Biochemist: The target is the RNA polymerase sigma-70 factor from Mucilaginibacter: MIKPDTYSDRELLIALHCGDKKAFEALYFRYFAPLSSYAFKKLQDEYVVTELVQDVFVDIWKKRETLDTDGEVAGLLYAMMRNKALHELRARIIQSKHIEEFTQLHKNDTADVLTDGLYARQMEEKMLQAVNRLSPQCKNAFTLSRYEHLSYKEIAEKMSISVNTVEKHIGKALQHLRQEFQEYHLPVIILLGLMELAIQK

The starting antibody Fv, numbered sequentially along each chain, is: VH: QVQLKQSGPGLVQPGGSLSITCTVSGFSLTDYGVHWVRQSPGKGLEWLGVIRSDGKTDYNTPFTSRLSINKDNSKSQVFFKMNSLQSNDTAIYYCARSVFEKMPAFDYWGQGTLVTVSA VL: DIQMTQSPVILSVSPGERVSFSCRASQSIKKPLHWYQQRTNGSPRLLIKYADILESGIPSRFSGSGSGTDFTLSINSVESEDIADYYCQQSSSLPLTFGAGTKLELK

Co-folded model of the target and the binder:
Amino acid sequence: MIKPDTYSDRELLIALHCGDKKAFEALYFRYFAPLSSYAFKKLQDEYVVTELVQDVFVDIWKKRETLDTDGEVAGLLYAMMRNKALHELRARIIQSKHIEEFTQLHKNDTADVLTDGLYARQMEEKMLQAVNRLSPQCKNAFTLSRYEHLSYKEIAEKMSISVNTVEKHIGKALQHLRQEFQEYHLPVIILLGLMELAIQK
Amino acid sequence: QVQLKQSGPGLVQPGGSLSITCTVSGFSLTDYGVHWVRQSPGKGLEWLGVIRSDGKTDYNTPFTSRLSINKDNSKSQVFFKMNSLQSNDTAIYYCARSVFEKMPAFDYWGQGTLVTVSA
Amino acid sequence: DIQMTQSPVILSVSPGERVSFSCRASQSIKKPLHWYQQRTNGSPRLLIKYADILESGIPSRFSGSGSGTDFTLSINSVESEDIADYYCQQSSSLPLTFGAGTKLELK
Repeated sequence: MIKPDTYSDRELLIALHCGDKKAFEALYFRYFAPLSSYAFKKLQDEYVVTELVQDVFVDIWKKRETLDTDGEVAGLLYAMMRNKALHELRARIIQSKHIEEFTQLHKNDTADVLTDGLYARQMEEKMLQAVNRLSPQCKNAFTLSRYEHLSYKEIAEKMSISVNTVEKHIGKALQHLRQEFQEYHLPVIILLGLMELAIQK
Repeated sequence: QVQLKQSGPGLVQPGGSLSITCTVSGFSLTDYGVHWVRQSPGKGLEWLGVIRSDGKTDYNTPFTSRLSINKDNSKSQVFFKMNSLQSNDTAIYYCARSVFEKMPAFDYWGQGTLVTVSA
Repeated sequence: DIQMTQSPVILSVSPGERVSFSCRASQSIKKPLHWYQQRTNGSPRLLIKYADILESGIPSRFSGSGSGTDFTLSINSVESEDIADYYCQQSSSLPLTFGAGTKLELK
């Protein structure tokens, strides 16, 4: 895994446009925490925020070949995140006021929203299957970090091990998962990279 | 401090074999590709091939039958081997690092290994 | 194979002058054009990547431009340490190819 802050946004965008997986991973590492913080201020729901950030990166990967390599990738990512957060907020307002009407209106939603969610869900399911094949110590540390969102310090306390040992277990887990998905789609590899960045915070 | 250090110069008889070891430090061979480029008075800078982070290789077409690039990730070493050298293979041989597999640029180079093929 | 043609073969300029190096590709490449400096007895040194991105640690007097087939490396105000050979390299397709180089010398 390359160090995320060594390369400029523009360099990463040029390489992403050409389909480079390391560039995509680096962009994801760089922007996961800022995008999550931005969306969390609006949504106050850690699970929804994580899903929306993943959707942003799935979308940018899908349209990588049409990206303007002279553009500002940060501006694009925040615009995408803002639109997804506003869509989520609008859905919450409708649900809270008109739960029965909201149920009837969803019958007519377009397949575009469903299709994007299905792709991300399929990738998460494949990752969960791979997580179950990890060694017990690596699986436990990884699961606490990814699904319970504990910091390295909190994981170390809960597992009665040092912070360095937690870092080692999570590093091994991510390395194993990356190797297992080497031949699969880049979004799964990037989800693994996103977990590593989130753990550092 | 990224560094690529190459094994020393070679004098090769016509038809002989060349082996160069590129030992890297400051980065992992599981994250970066290593390319081989030679420089000669007749052909200038000439790309020979690459071993990628995942171990896959690509060779420039004229060299596919006589060039082999391997690595040992745990020792941080890349091994370059070329067979059937002739006088026009006299050159300085470089290993060079790339971060991206698509559209690579070579940000760090070895010091070069002078290889002379003479009778 | 994409051929890279550099011109001129030699540039002779006075210190402080602006100089430009030309590199032309035999077929269109978008941005994957890189520039290297090589001083006597040295290894190549990356200056400009992707046509116009300055590599970290390279003086700001160096700049690059171009896309497609025509690319330019420029030195805004030449210094004596800039005496070297300059090479362009494409990475749009394999095999990766280099220009023949332009030698910069001072009058």

Structural biologist: All structures and binding effects here are computed predictions, not measurements.

Biochemist: The first candidate is heavy R97->Y + heavy F100->Q. The arginine grazes target Y7, while the phenylalanine nestles among target Y7, E11, L12, A15, D20 and A23. Does this hurt binding?

Structural biologist: Yes, predicted binding suffers badly, and no reliable pose emerges. Trading a well-packed ring for a polar amide is the likelier cause, though neither replacement appears alone.

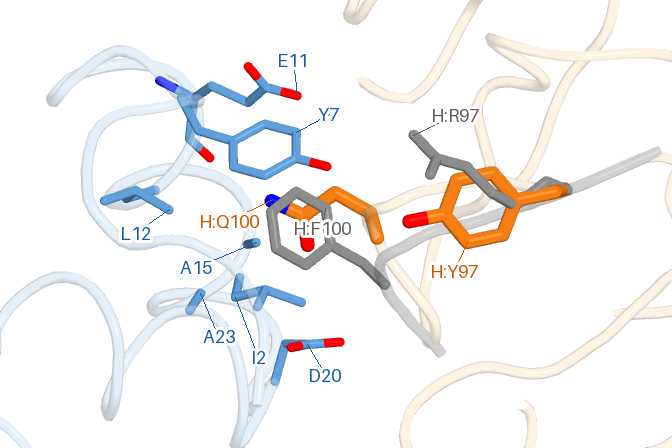
Heavy R97->Y + heavy F100->Q overlaid on the parent's pose near target Y7, L12 and A15, with old side chains gray, new ones orange and target residues blue. Only one of the repeated predictions is pictured each time, with dashes for its possible hydrogen bonds; the text goes by what most predictions agree on, which may be fewer bonds.

Biochemist: Heavy E101 makes a backbone hydrogen bond with target D20, and light Y50 rests against target E11 and I14. Would binding be better or worse after heavy E101->H + light Y50->F?

Structural biologist: Much worse, the prediction says, with no convincing placement. The glutamate's charge or the tyrosine's hydroxyl may matter, but those contacts don't explain it.

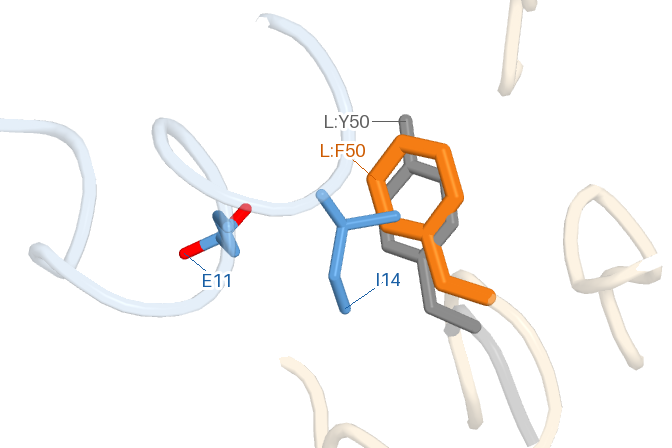
Light Y50->F beside target E11 and I14.

Biochemist: Would I regret ordering heavy V99->T + heavy E101->K? The valine touches target I2 and Y7, and the glutamate has that backbone bond.

Structural biologist: Probably; expected binding drops sharply and the pose is uncertain. Threonine adds polarity at a greasy contact, and lysine might repel nearby target K22.

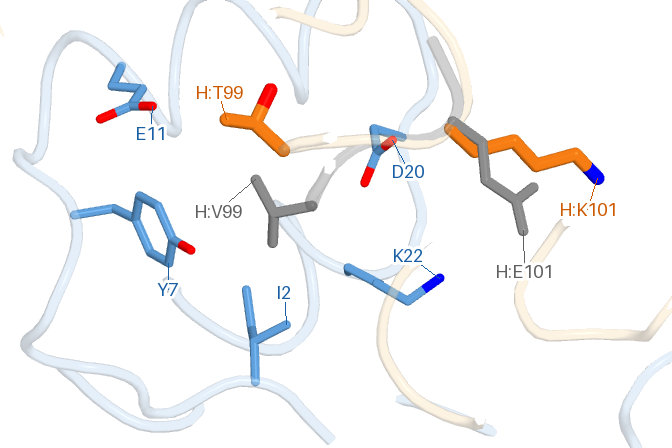
Heavy V99->T + heavy E101->K overlaid on the parent's pose, with target I2, Y7, D20 and K22.

Biochemist: Heavy D31 lies against target M1 and hydrogen-bonds to its backbone; heavy R97 skims target Y7. Is heavy D31->N + heavy R97->F stronger than the parent?

Structural biologist: No, it is predicted to be about equivalent, so the parent stays. The pose shifts: the asparagine makes a backbone bond with target K22, and the phenylalanine and heavy V2 meet target I2. Heavy Y32 reaches target K22, while heavy S53 loses its hydrogen bond there. Gains and losses may cancel.

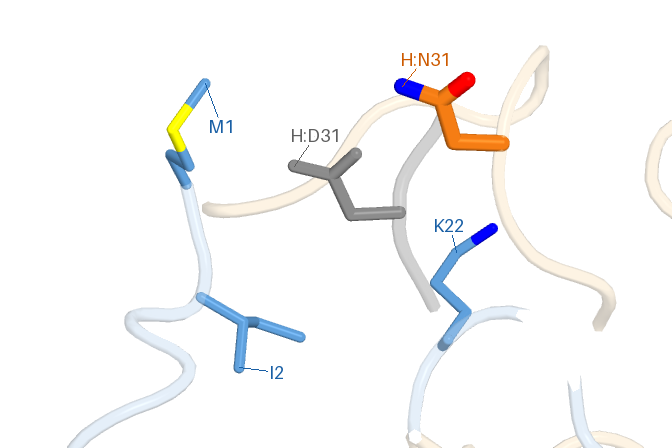
Heavy D31->N with target M1, I2 and K22.

Biochemist: Heavy K102 lies along target C18, G19 and D20, with a backbone bond to the last, and heavy F100 has its broad contact around target L12. Does heavy F100->G + heavy K102->H make the antibody stick better?

Structural biologist: No, modelled binding is far worse, with no dependable pose. Glycine probably leaves a cavity and loosens the loop, although histidine may contribute.

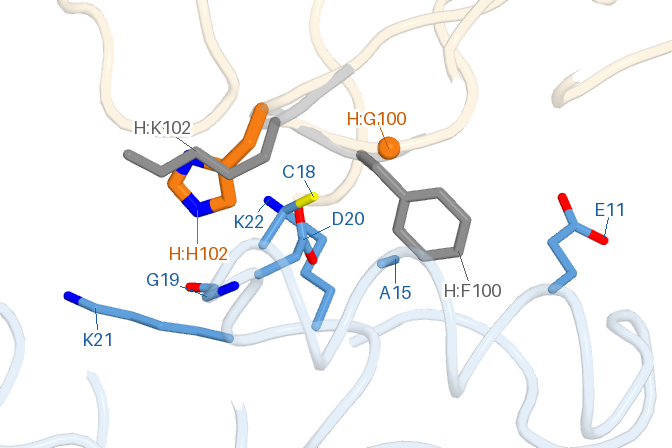
Heavy F100->G + heavy K102->H overlaid on the parent's pose, with target E11, A15, C18 and D20.

Biochemist: Heavy V99 contacts target I2 and Y7, and light I53 contacts target R10 and E11. Does heavy V99->M + light I53->Q hurt?

Structural biologist: Yes, severely in the prediction, which leaves the complex unresolved. Glutamine may be too polar for the carbon stems of those charged residues, or methionine may fit poorly.

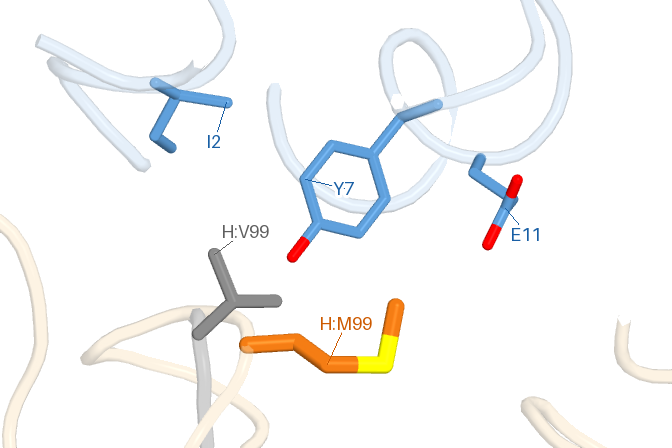
Heavy V99->M with target I2, Y7 and E11.

Biochemist: Better or worse after heavy D31->F + heavy V99->L? That changes the aspartate on target M1 and the valine on target I2 and Y7.

Structural biologist: Neither; computed binding is similar, and the parent stays. Phenylalanine keeps the target M1 contact without the hydrogen bond, leucine extends to target K22, and both make backbone bonds with that lysine. These additions may just offset the lost bond.

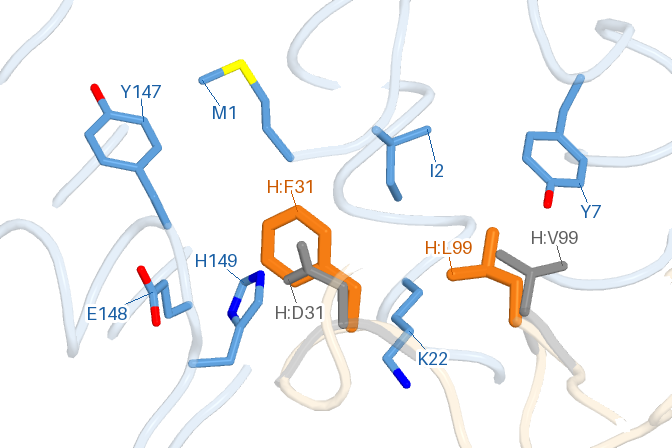
Heavy D31->F + heavy V99->L near target M1, I2, Y7 and K22, with the parent overlaid on the new pose.

Biochemist: Heavy D107 brushes target Y7, and light D52 forms a salt bridge with target R10. Would I regret heavy D107->S + light D52->S?

Structural biologist: Probably; predicted binding is far weaker, without a trustworthy pose. Losing the salt bridge is a plausible cause, though heavy D107 might also support its loop.

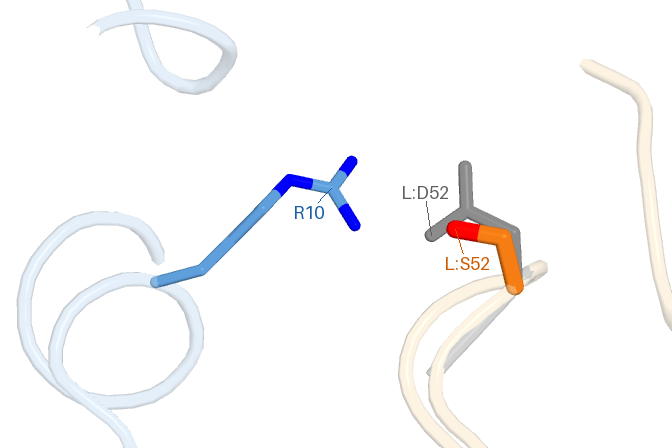
Light D52->S overlaid on the parent's pose beside target R10.

Biochemist: Heavy R97->G + light D52->K alters the arginine's faint contact with target Y7 and that same bridge. Is it stronger than the parent?

Structural biologist: No, it is expected to be much weaker, and no clear arrangement appears. Lysine would face target R10 with a like charge, and glycine could unsettle the heavy loop.

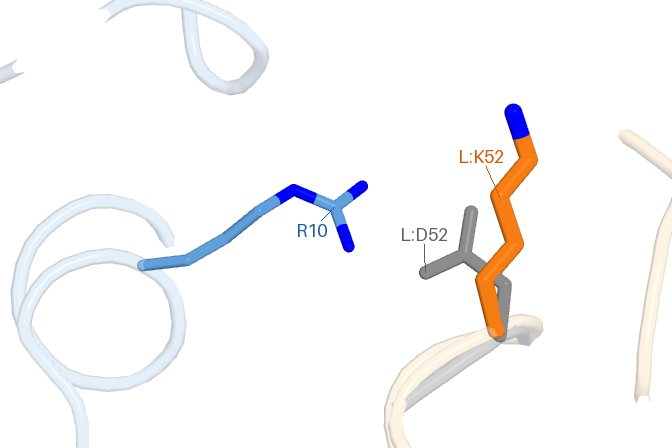
Light D52->K overlaid on the parent's pose beside target R10.

Biochemist: Does heavy V99->W + light I53->M make it stick better? Again, valine sits on target I2 and Y7, isoleucine on target R10 and E11.

Structural biologist: Yes, predicted binding improves greatly, and this becomes the parent. Both keep those contacts, and tryptophan adds target K22 and A23, with a backbone bond to that lysine. Heavy D31 gains target I2 and heavy E101 gains target K22, while some contacts go, including heavy S53's hydrogen bond. The broad ring plausibly fills space that valine left open, but methionine may share the credit.

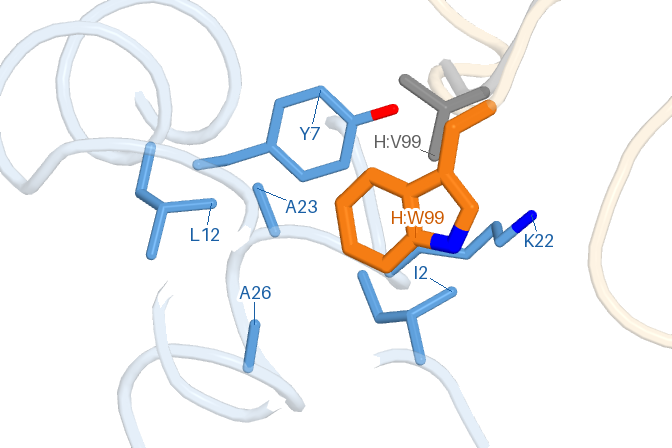
Heavy V99->W with target I2, Y7, K22 and A23.

Biochemist: Heavy M103 now rests on target I14 and A15, while heavy A105 has no lasting contact. Does heavy M103->G + heavy A105->F hurt?

Structural biologist: No, it helps modelled binding, and both are carried forward. Glycine only grazes target C18, and phenylalanine target Y7 and E11. Such faint contacts explain little; perhaps the loop settles more comfortably.

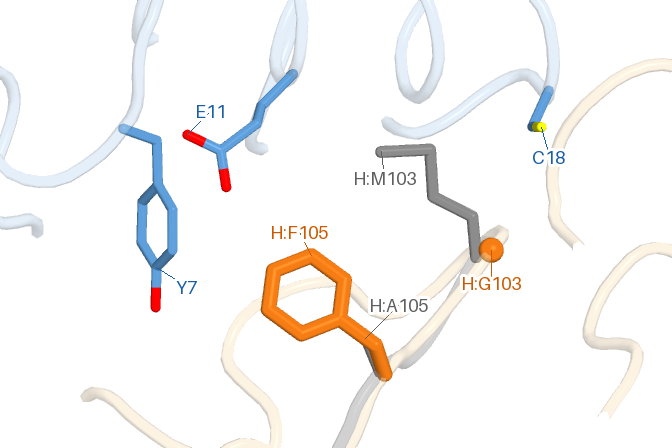
Heavy M103->G + heavy A105->F near target Y7, E11 and C18, with the parent overlaid on the new pose.

Biochemist: Neither heavy F106 nor light E55 consistently touches the target. Better or worse after heavy F106->L + light E55->Q?

Structural biologist: Better, by prediction, making this the parent. Neither new residue holds a contact, so the effect seems indirect, perhaps through loop packing or reduced negative charge.

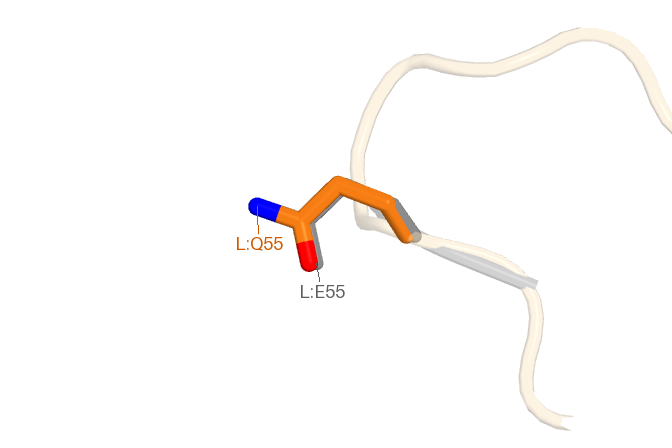
Light E55->Q, with the parent overlaid on the new pose and no target residue close enough to draw.

Biochemist: Heavy E101 keeps its backbone bond with target D20 and leans on target K22; heavy F105 now sits against target Y7. Would I regret heavy E101->D + heavy F105->R?

Structural biologist: Probably; computed binding falls steeply, despite new salt bridges from aspartate to target K22 and arginine to target E11. The aspartate lies near like-charged target D20, the ring contact with target Y7 disappears, and heavy F100 loses target E11 and A23. Those costs apparently outweigh the bridges.

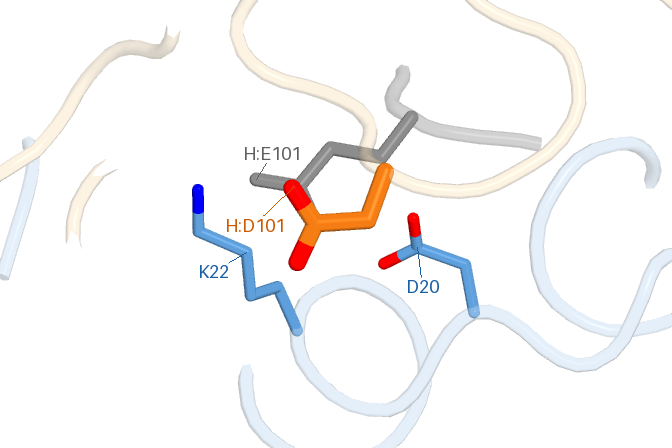
Heavy E101->D with target D20 and K22.

Biochemist: Heavy W99 covers target I2, Y7 and K22, and light M53 covers target R10 and E11. Is heavy W99->T + light M53->I stronger than the parent?

Structural biologist: No, far weaker in the prediction. Isoleucine keeps methionine's partners. Threonine hydrogen-bonds to target Y7 and retains the backbone bond with target K22, but stops packing against that lysine. Heavy D31 and Y32 also lose target I2. That suggests the tryptophan's bulk matters, without isolating it.

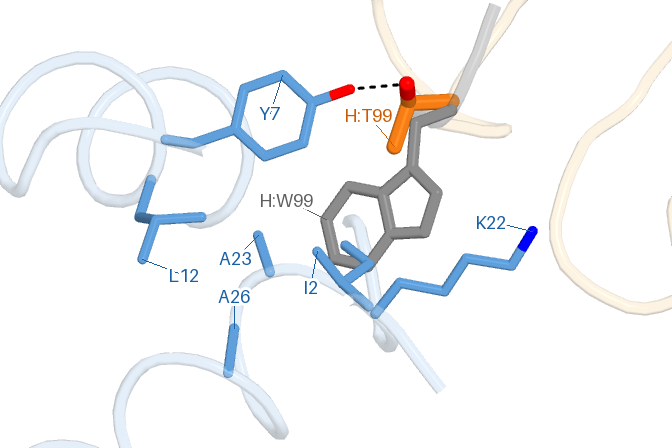
Heavy W99->T with target I2, Y7, K22 and A23.

Biochemist: Which design comes out best overall?

Structural biologist: The one carrying heavy V99->W + heavy M103->G + heavy A105->F + heavy F106->L + light I53->M + light E55->Q. It is predicted to bind far better than the start, with a confidently modelled interface: VH: QVQLKQSGPGLVQPGGSLSITCTVSGFSLTDYGVHWVRQSPGKGLEWLGVIRSDGKTDYNTPFTSRLSINKDNSKSQVFFKMNSLQSNDTAIYYCARSWFEKGPFLDYWGQGTLVTVSA VL: DIQMTQSPVILSVSPGERVSFSCRASQSIKKPLHWYQQRTNGSPRLLIKYADMLQSGIPSRFSGSGSGTDFTLSINSVESEDIADYYCQQSSSLPLTFGAGTKLELK

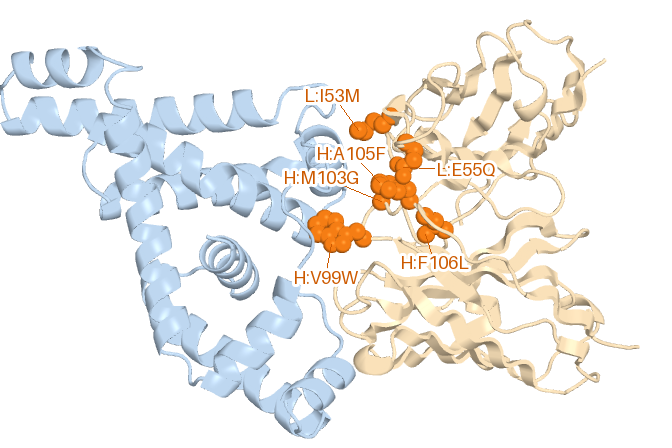
The final complex, target pale blue and antibody pale orange, with side chains that differ from the start as orange spheres.

Biochemist: So what does this target want from a binder?

Structural biologist: The predictions favor large aromatics in the third heavy-chain binding loop: heavy W99 over target I2, Y7 and K22, heavy F100 among target Y7, L12, A15 and A23, and heavy F105 on target Y7. Heavy E101 and K102 supply backbone bonds with target D20.

On the light chain, they favor acidic D52 facing target R10, basic K49 facing target E11, aromatic Y50 on target I14, and nonpolar M53 along target R10 and E11. Heavy G103, heavy L106 and light Q55 accompany predicted gains with little direct contact.

They argue against small or polar residues at heavy 99 and 100, removing the acid at light 52, and sacrificing packing for extra salt bridges. Every candidate replacing heavy E101 also fares badly. Since all replacements come in pairs, each single-position preference remains an inference.